Target, the acyl-CoA thioester hydrolase of Methylacidiphilum (possibly a single domain of it): MPVLPELPECESKIKTFFFDTDSCGLVHNIAYLRFVEIARSELAERLGWPLKEMEKTGLVPVVVKTEIVYKSPARLGDIISIISRLSRIERVRFQIDFELRKESPTGSLLAECRQILACIKLPERKPSPIPLNWAQSYPWLVGKKTENS

Starting design, an 81-residue minibinder: SEAAAFERAKAAVRRERPDLDKLLEVTAYPDYRDDDGRDYYMFVFTFLDDDDDDDDGWVVIVASVAKSDGSVTLNILDSSD

Predicted starting complex, target first:
Amino acid sequence: MPVLPELPECESKIKTFFFDTDSCGLVHNIAYLRFVEIARSELAERLGWPLKEMEKTGLVPVVVKTEIVYKSPARLGDIISIISRLSRIERVRFQIDFELRKESPTGSLLAECRQILACIKLPERKPSPIPLNWAQSYPWLVGKKTENS
Amino acid sequence: SEAAAFERAKAAVRRERPDLDKLLEVTAYPDYRDDDGRDYYMFVFTFLDDDDDDDDGWVVIVASVAKSDGSVTLNILDSSD
Repeated sequence: MPVLPELPECESKIKTFFFDTDSCGLVHNIAYLRFVEIARSELAERLGWPLKEMEKTGLVPVVVKTEIVYKSPARLGDIISIISRLSRIERVRFQIDFELRKESPTGSLLAECRQILACIKLPERKPSPIPLNWAQSYPWLVGKKTENS
Repeated sequence: SEAAAFERAKAAVRRERPDLDKLLEVTAYPDYRDDDGRDYYMFVFTFLDDDDDDDDGWVVIVASVAKSDGSVTLNILDSSD
């Protein structure tokens, strides 16, 4: 089993591109979901669940719910700094929180996002337990209540 | 002390899940502080639960022992639930 980091979090930096912008020259609200997916993928790799592991085991995360609050706009050419963190672990579900900021982890807050995901075993598409080593490495996340519980 | 807290944690786990007998691992976190600022000894018990042919079953029990009064709170993840 891979050694997991002490804290279940990751910083991602994402450049914005022309296709991310709307007719007003601002980053489109939909583009923020692209940024979130990239950050989630980088966090998953850090937590021992890269795409190769998903292919090997058939265990995949499936987004159940996304909540996003837009705080201030980003513009073409901005770099989006995202802190993603695993914030809650249940038997078959987990929560990831995202904080999106301009340029750096201390920059202007652009958006906050929260996702609830389920572990699904393919090809059957049935719920499966979260990785054991997450429960062992991040025990303080076990039993923590979510906003929708 | 950590040793006394561990004995309390073990007793609570045995009371709650007397059916679990294949302890694989225990990890201690002696300085956990919750969001309200309360301090705990935290113990993470990992059990195998291999009751039938299709299980790589496991149970993780997180036992938090309050430093203030020795009370024990259990949070249980059972892979088969």

The site lay mainly near the target's C-terminus, from Pro129 to Gly143, and took in a second segment from Ile89 to Arg91. It combined nonpolar side chains, including Leu132, Ala135, Pro139, Trp140 and Val142, with polar ones such as Gln136. The starting binder laid its β-sheet across this surface, and its C-terminal tail ran beside target Arg91. All structures and binding outcomes described here were predicted by computation, and none came from an assay. Each mutant was built on, and compared with, the best design so far, called the template.

The first mutant combined M42W and V44P, and ranked far worse than the starting design. In the binder's third strand, Met42 had rested against target Pro139 and Trp140, and Val44 against Pro139. The mutant could not be placed reliably on the target. Proline lacks the backbone NH used in strand pairing, and tryptophan is much bulkier than methionine, so either could have been responsible.

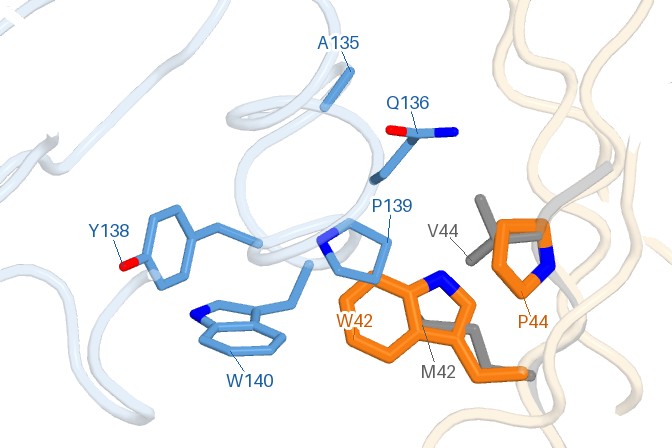
M42W and V44P are overlaid on the earlier pose near target Pro139 and Trp140, with old side chains in gray, new ones in orange and target residues in blue. Throughout, dashed lines are the polar contacts of just the one model drawn; only those that persist from model to model count as bonds in the text.

With A28V and S80R, predicted binding was stronger, and this mutant became the template. Position 28, in the first strand, made no stable target contact as either residue, while position 80, in the tail, only grazed target Arg91 before and after. Elsewhere, binder Leu77 gained contact with target Ile130, and binder Tyr29 lost a hydrogen bond to the backbone of Gln136. Valine suits β-strands, but the contacts did not show which mutation helped.

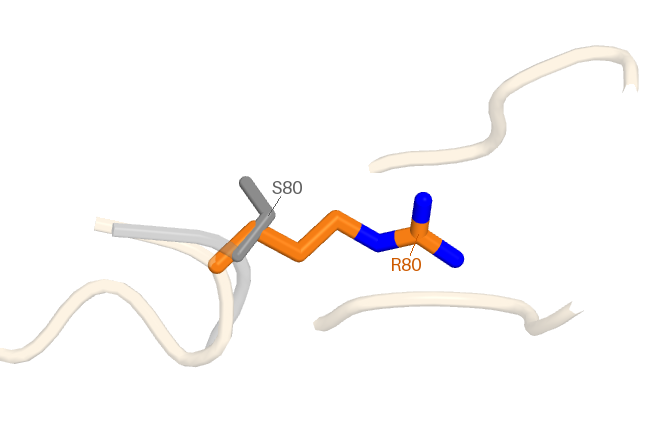
S80R is shown with no target residue near enough to draw.

E25D left the ranking about the same and was not kept. Binder Glu25, in the first strand, had hydrogen-bonded to target Gln136, whereas the shorter aspartate made no lasting contact. That bond apparently contributed little.

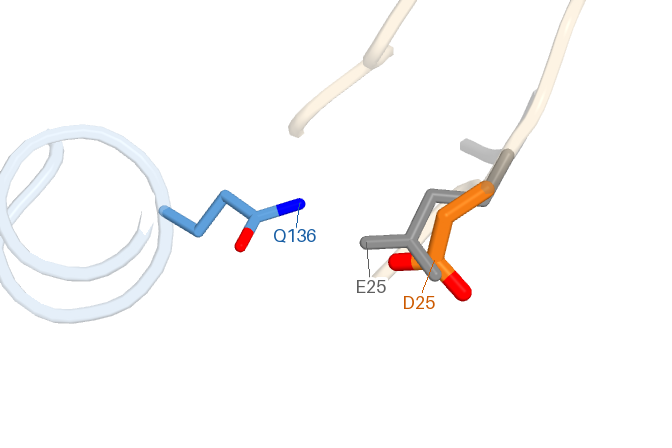
E25D is shown beside target Gln136.

The mutant carrying D52P and S64N came out ahead in the prediction and replaced the template. Neither loop position 52 nor position 64, in the fourth strand, held a target contact before or after. Proline may have stiffened the aspartate-rich loop, but the interface offered no explanation, and the mutations were not tested separately.

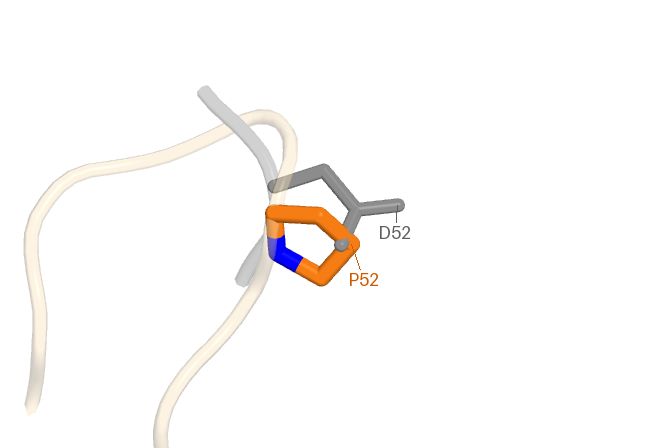
D52P is shown with no target residue in close range.

Pairing N75D with R80F made predicted binding much weaker. Binder Asn75, in the fifth strand, had lain against target Val142 and Gly143, while Arg80 had only brushed Arg91. No dependable binding pose emerged. A charge beside that uncharged patch may have been costly, although the effect of the phenylalanine could not be excluded.

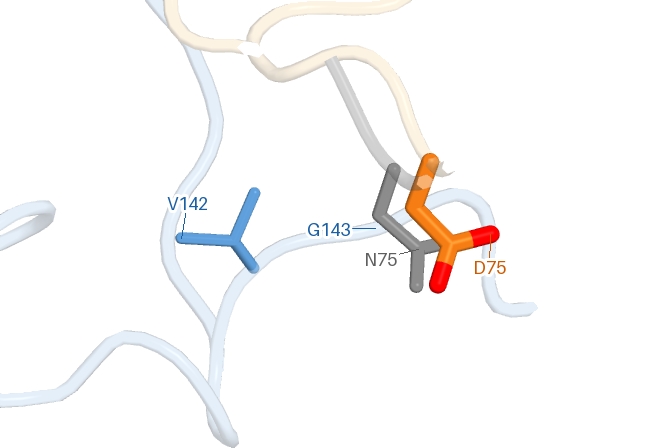
N75D is shown with target Val142 and Gly143.

V44I together with S79E also ranked far worse, and the mutant's position on the target was uncertain. Binder Val44 had contacted target Pro139, and Ser79 had sat against Pro129 while its backbone hydrogen-bonded to Arg91. Glutamate can in principle make the same backbone bond, so crowding by one or both of the larger side chains was a plausible cause.

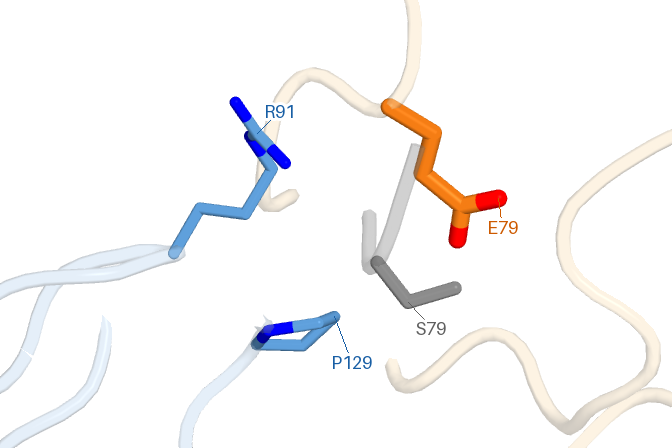
S79E is overlaid on the earlier pose beside target Arg91 and Pro129.

T46H alone produced a large decrease in predicted affinity. Binder Thr46, in the third strand, had packed against target Leu132 and hydrogen-bonded to Gln136, a double role suited to a small side chain with both a methyl and a hydroxyl group. With histidine there was no credible pose, suggesting that the larger ring could not fill that role.

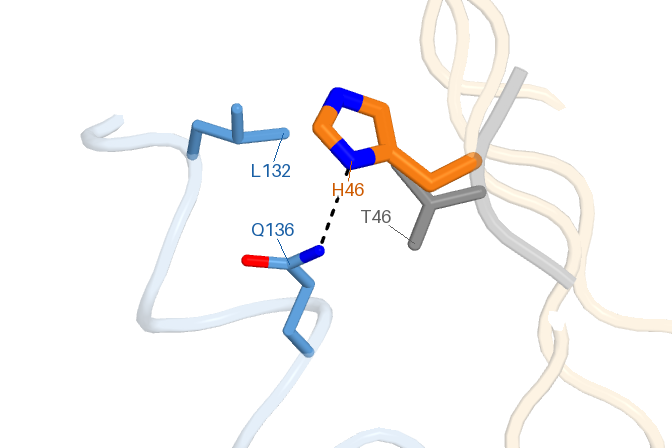
T46H is shown with target Leu132 and Gln136.

The double mutant M42Y and V62W fell far behind in the prediction. Binder Met42 and Val62 had flanked target Pro139 from neighboring strands, with Met42 also reaching Trp140 and Val62 reaching Val142. The mutant found no well-defined placement. Two aromatic rings may have overfilled this region, though their separate effects were unknown.

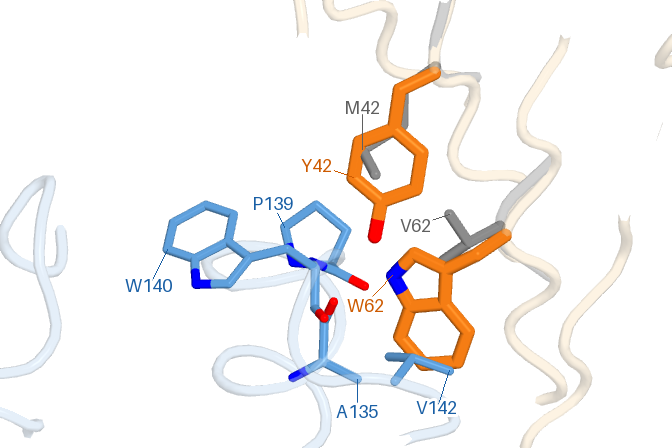
V62W and M42Y are overlaid on the earlier pose with target Ala135, Pro139, Trp140 and Val142.

For L77E with R80E, predicted binding was much weaker and the pose was unresolved. Binder Leu77, in the fifth strand, had packed against target Glu90, Arg91 and Ile130, whereas Arg80 was peripheral. Glutamate at 77 removed a hydrophobic side chain and would have brought negative charge near Glu90. R80E further acidified an already acidic binder and may have shared in the loss.

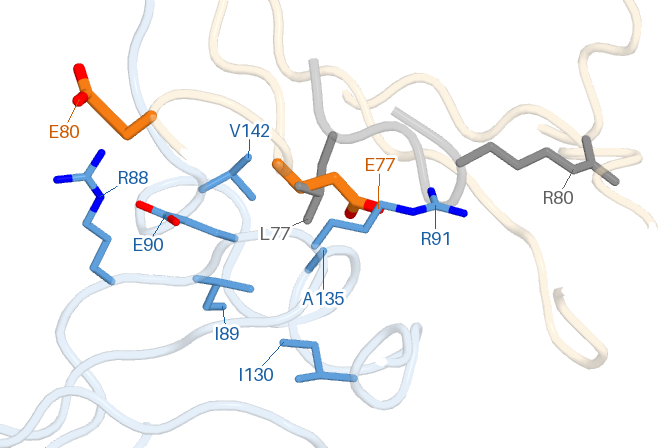
L77E and R80E are shown with nearby target residues, including Glu90, Arg91 and Ile130.

Y32H combined with N75T ranked worse than the template. Binder Tyr32, in the second strand, had leaned on target Trp140, which the smaller histidine scarcely reached. Thr75 kept the contact with target Val142 but lost the one with Gly143. Binder Leu77 also picked up Val142, while Val62 lost it. Thinner coverage of Trp140 or of the 142–143 loop could account for the decline.

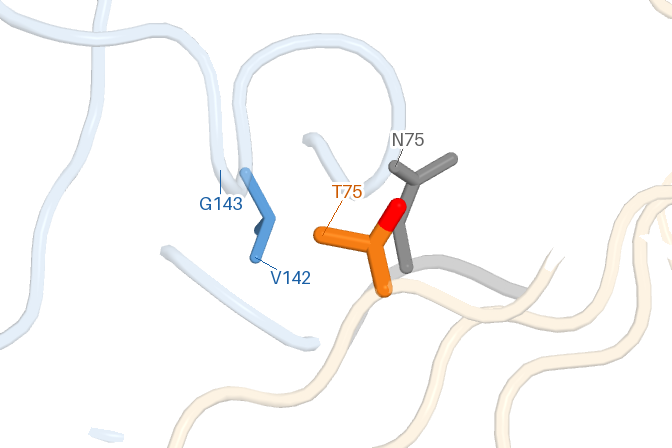
N75T is shown with target Val142 and Gly143.

Predicted affinity increased with Y29R, which was carried into the template. Tyr29, in the binder's first strand, had packed only against target Pro139. Arg29 retained that contact, extended to Trp140 and hydrogen-bonded to the backbone of Ser137. Arginine can lay its long side chain against rings while donating a hydrogen bond from its tip, and this combination probably explained the gain.

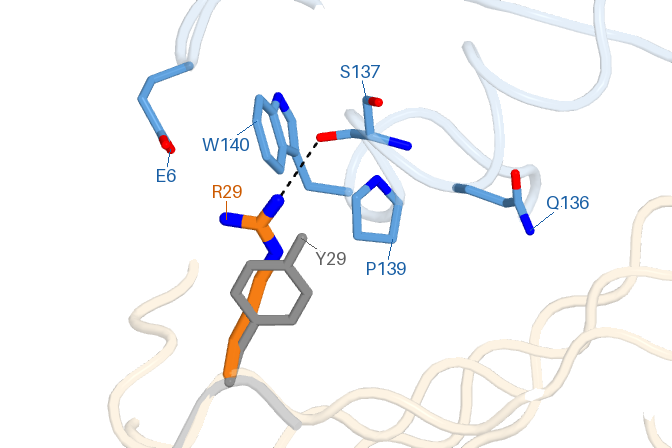
Y29R is shown with target Glu6, Gln136, Ser137, Pro139 and Trp140.

L77K ranked far worse and left no trustworthy pose. The mutation replaced the binder leucine that had packed on target Glu90, Arg91 and Ile130, and the opposite charge of Glu90 did not rescue the lysine. Taken with the earlier L77E mutant, this suggested that the position needed hydrophobic packing rather than a charge of either sign.

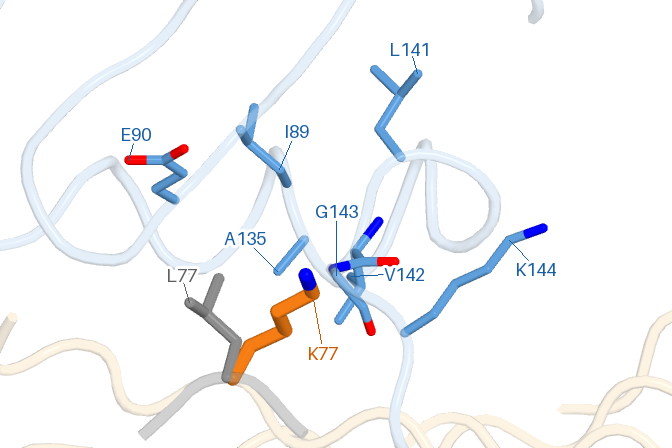
L77K is overlaid on the earlier pose near target Ile89, Glu90, Ala135 and Val142.

E16D made no appreciable difference to the prediction and was not adopted. Position 16, in the binder's helix, had no persistent target contact with either acidic side chain, consistent with the neutral result.

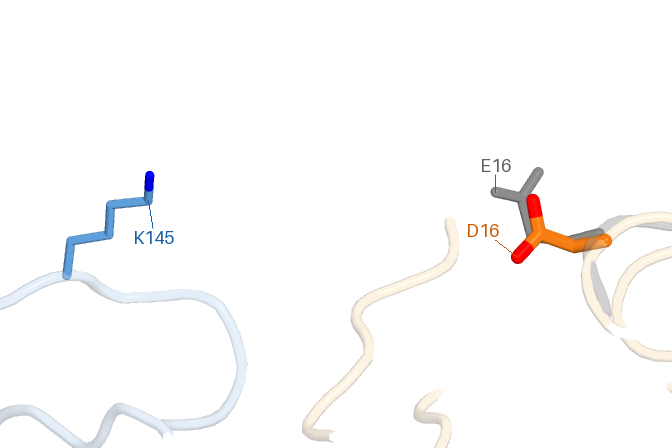
E16D is shown with target Lys145.

Introducing V62M and R80H greatly decreased predicted affinity, although a pose was retained. Binder Met62 still met target Pro139 but exchanged Val142 for Trp140, and His80, like the arginine, made only glancing contact with Arg91. Binder Leu77 gained Val142, while Asn75 lost Gly143. The longer residue at 62 may have unsettled packing along the 142–143 loop, but it was not tested without R80H.

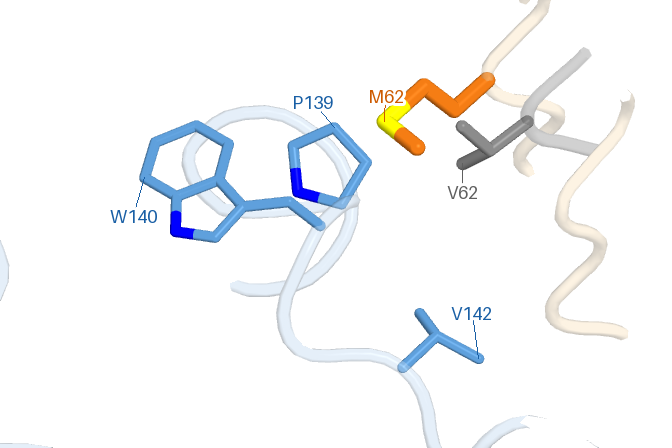
V62M is shown with target Pro139, Trp140 and Val142.

With E25T, the ranking was essentially unchanged, so the template stood. By this stage binder Glu25 only skimmed target Gln136, and threonine did the same. As with E25D, the position appeared to matter little.

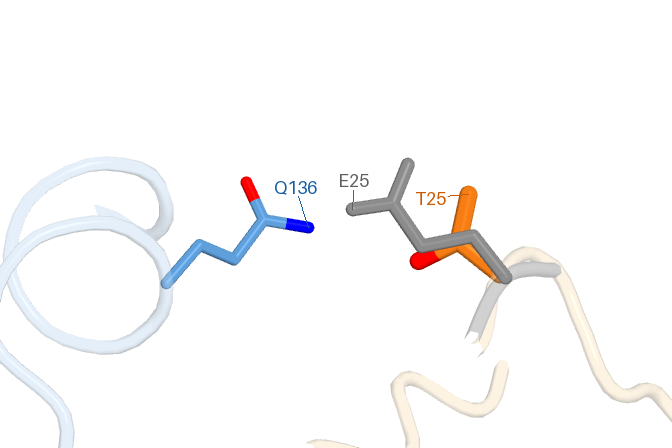
E25T is shown beside target Gln136.

M42V came out behind in the prediction. Binder Met42 had spanned target Pro139 and Trp140, whereas valine held no stable contact with the target. Binder Tyr32 also lost Trp140, and Asn75 lost Gly143. This single mutation suggested that methionine's reach both supplied contacts and helped seat its neighbors.

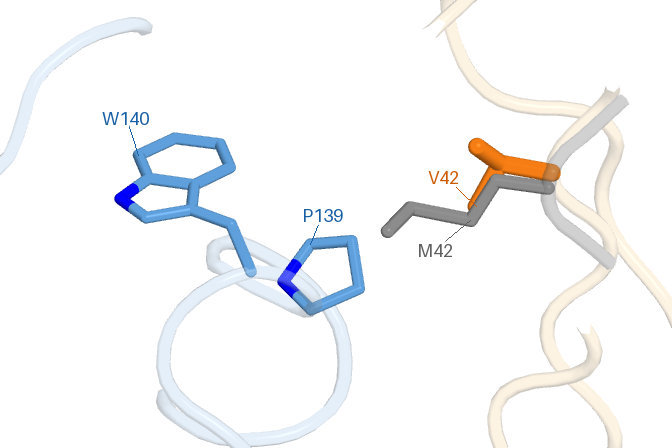
M42V is shown with target Pro139 and Trp140.

When M42Y was paired with R80D, predicted binding was much weaker. Binder Tyr42 still packed on target Pro139 and Trp140, Asp80 lost the marginal contact with Arg91, and the whole binder shifted. Binder Arg29 gained a salt bridge to target Glu6, Val44 reached Gln136, and Leu77 moved from Ile130 to Val142. Meanwhile, binder Trp58 lost Ile130 and Val60 lost Ala135. The new contacts apparently did not make up for the lost nonpolar packing, though either mutation could have caused the shift.

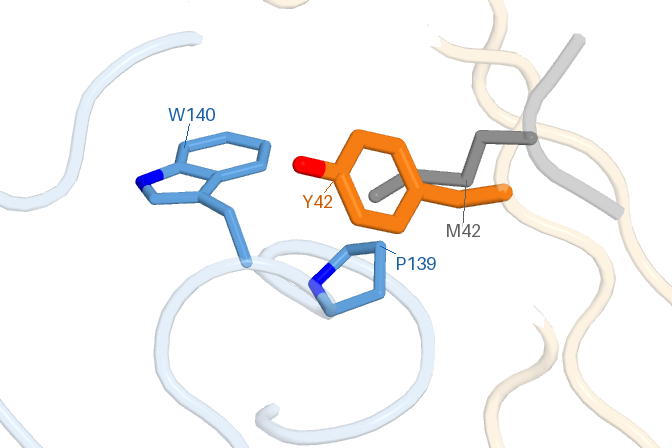
M42Y is shown with target Pro139 and Trp140.

D81Q ranked about level with the template and was not retained. The binder's C-terminal residue was only at the fringe of target Arg91 as either aspartate or glutamine, so its negative side chain appeared dispensable.

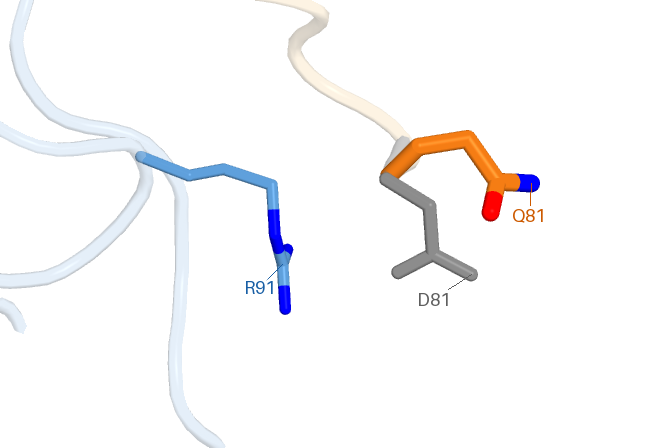
D81Q is shown beside target Arg91.

E16N with D78N likewise left predicted binding about unchanged, and neither was kept. Binder position 16 remained without a stable target contact, and position 78, in the fifth strand, still only brushed target Arg91. Neutralizing these peripheral charges together had no evident effect.

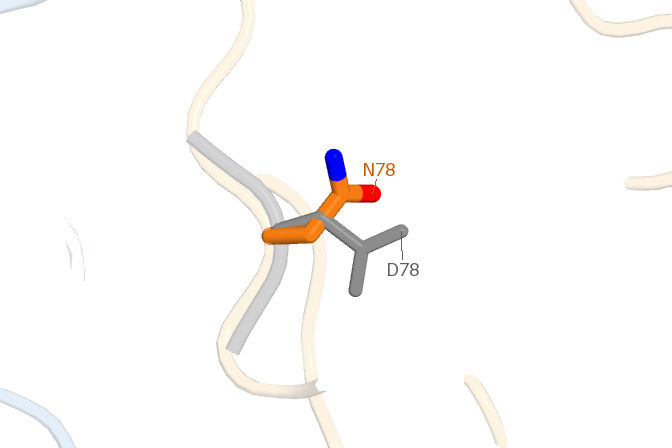
D78N is shown with no target residue near enough to draw.

The best design overall carried A28V, Y29R, D52P, S64N and S80R. It ranked far better than the starting design, and its interface was predicted with confidence.

Final design: SEAAAFERAKAAVRRERPDLDKLLEVTVRPDYRDDDGRDYYMFVFTFLDDDPDDDDGWVVIVANVAKSDGSVTLNILDSRD

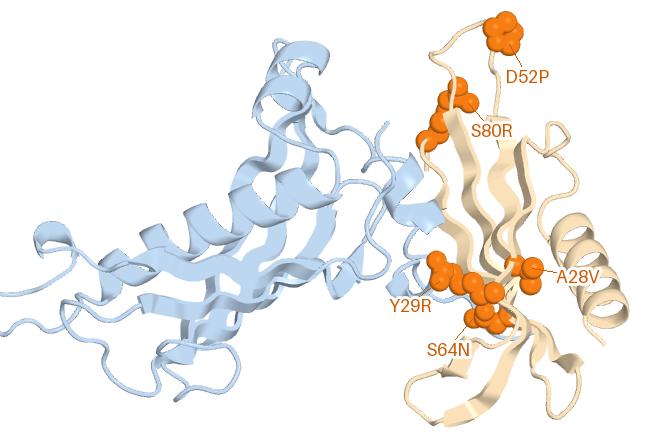
The final complex is shown with the target in pale blue, the binder in pale orange and the side chains that differ from the start as orange spheres.

Overall, the predictions favored a sheet that closely covered target Pro139 and Trp140. The preferred binder residues there were a long, flexible methionine at 42, an aromatic tyrosine at 32, compact valines at 44 and 62, and an arginine at 29 that also bonded to the Ser137 backbone. Along the rest of the site, the favored design placed Thr46 against target Leu132 and Gln136, Trp58 against Ile130 and Leu132, and Val60 against Ala135, although positions 58 and 60 were never varied. It used neutral Asn75 beside target Val142 and Gly143, hydrophobic Leu77 between Ile130 and the Glu90–Arg91 segment, and small Ser79 against Pro129, with a backbone bond to Arg91.

The clearest changes to avoid, according to single mutants, were a short side chain at 42, histidine at 46 and lysine at 77. Double mutants also argued, less directly, against extra bulk at 42, 44, 62 and 79, proline at 44, and negative charge at 75 and 77. Arg80 was the safer choice despite its slight contact, because every mutant that replaced it ranked far worse, though each also altered an interface residue. Binder positions 16, 25, 78 and 81 tolerated the substitutions tried, with no gain in predicted binding.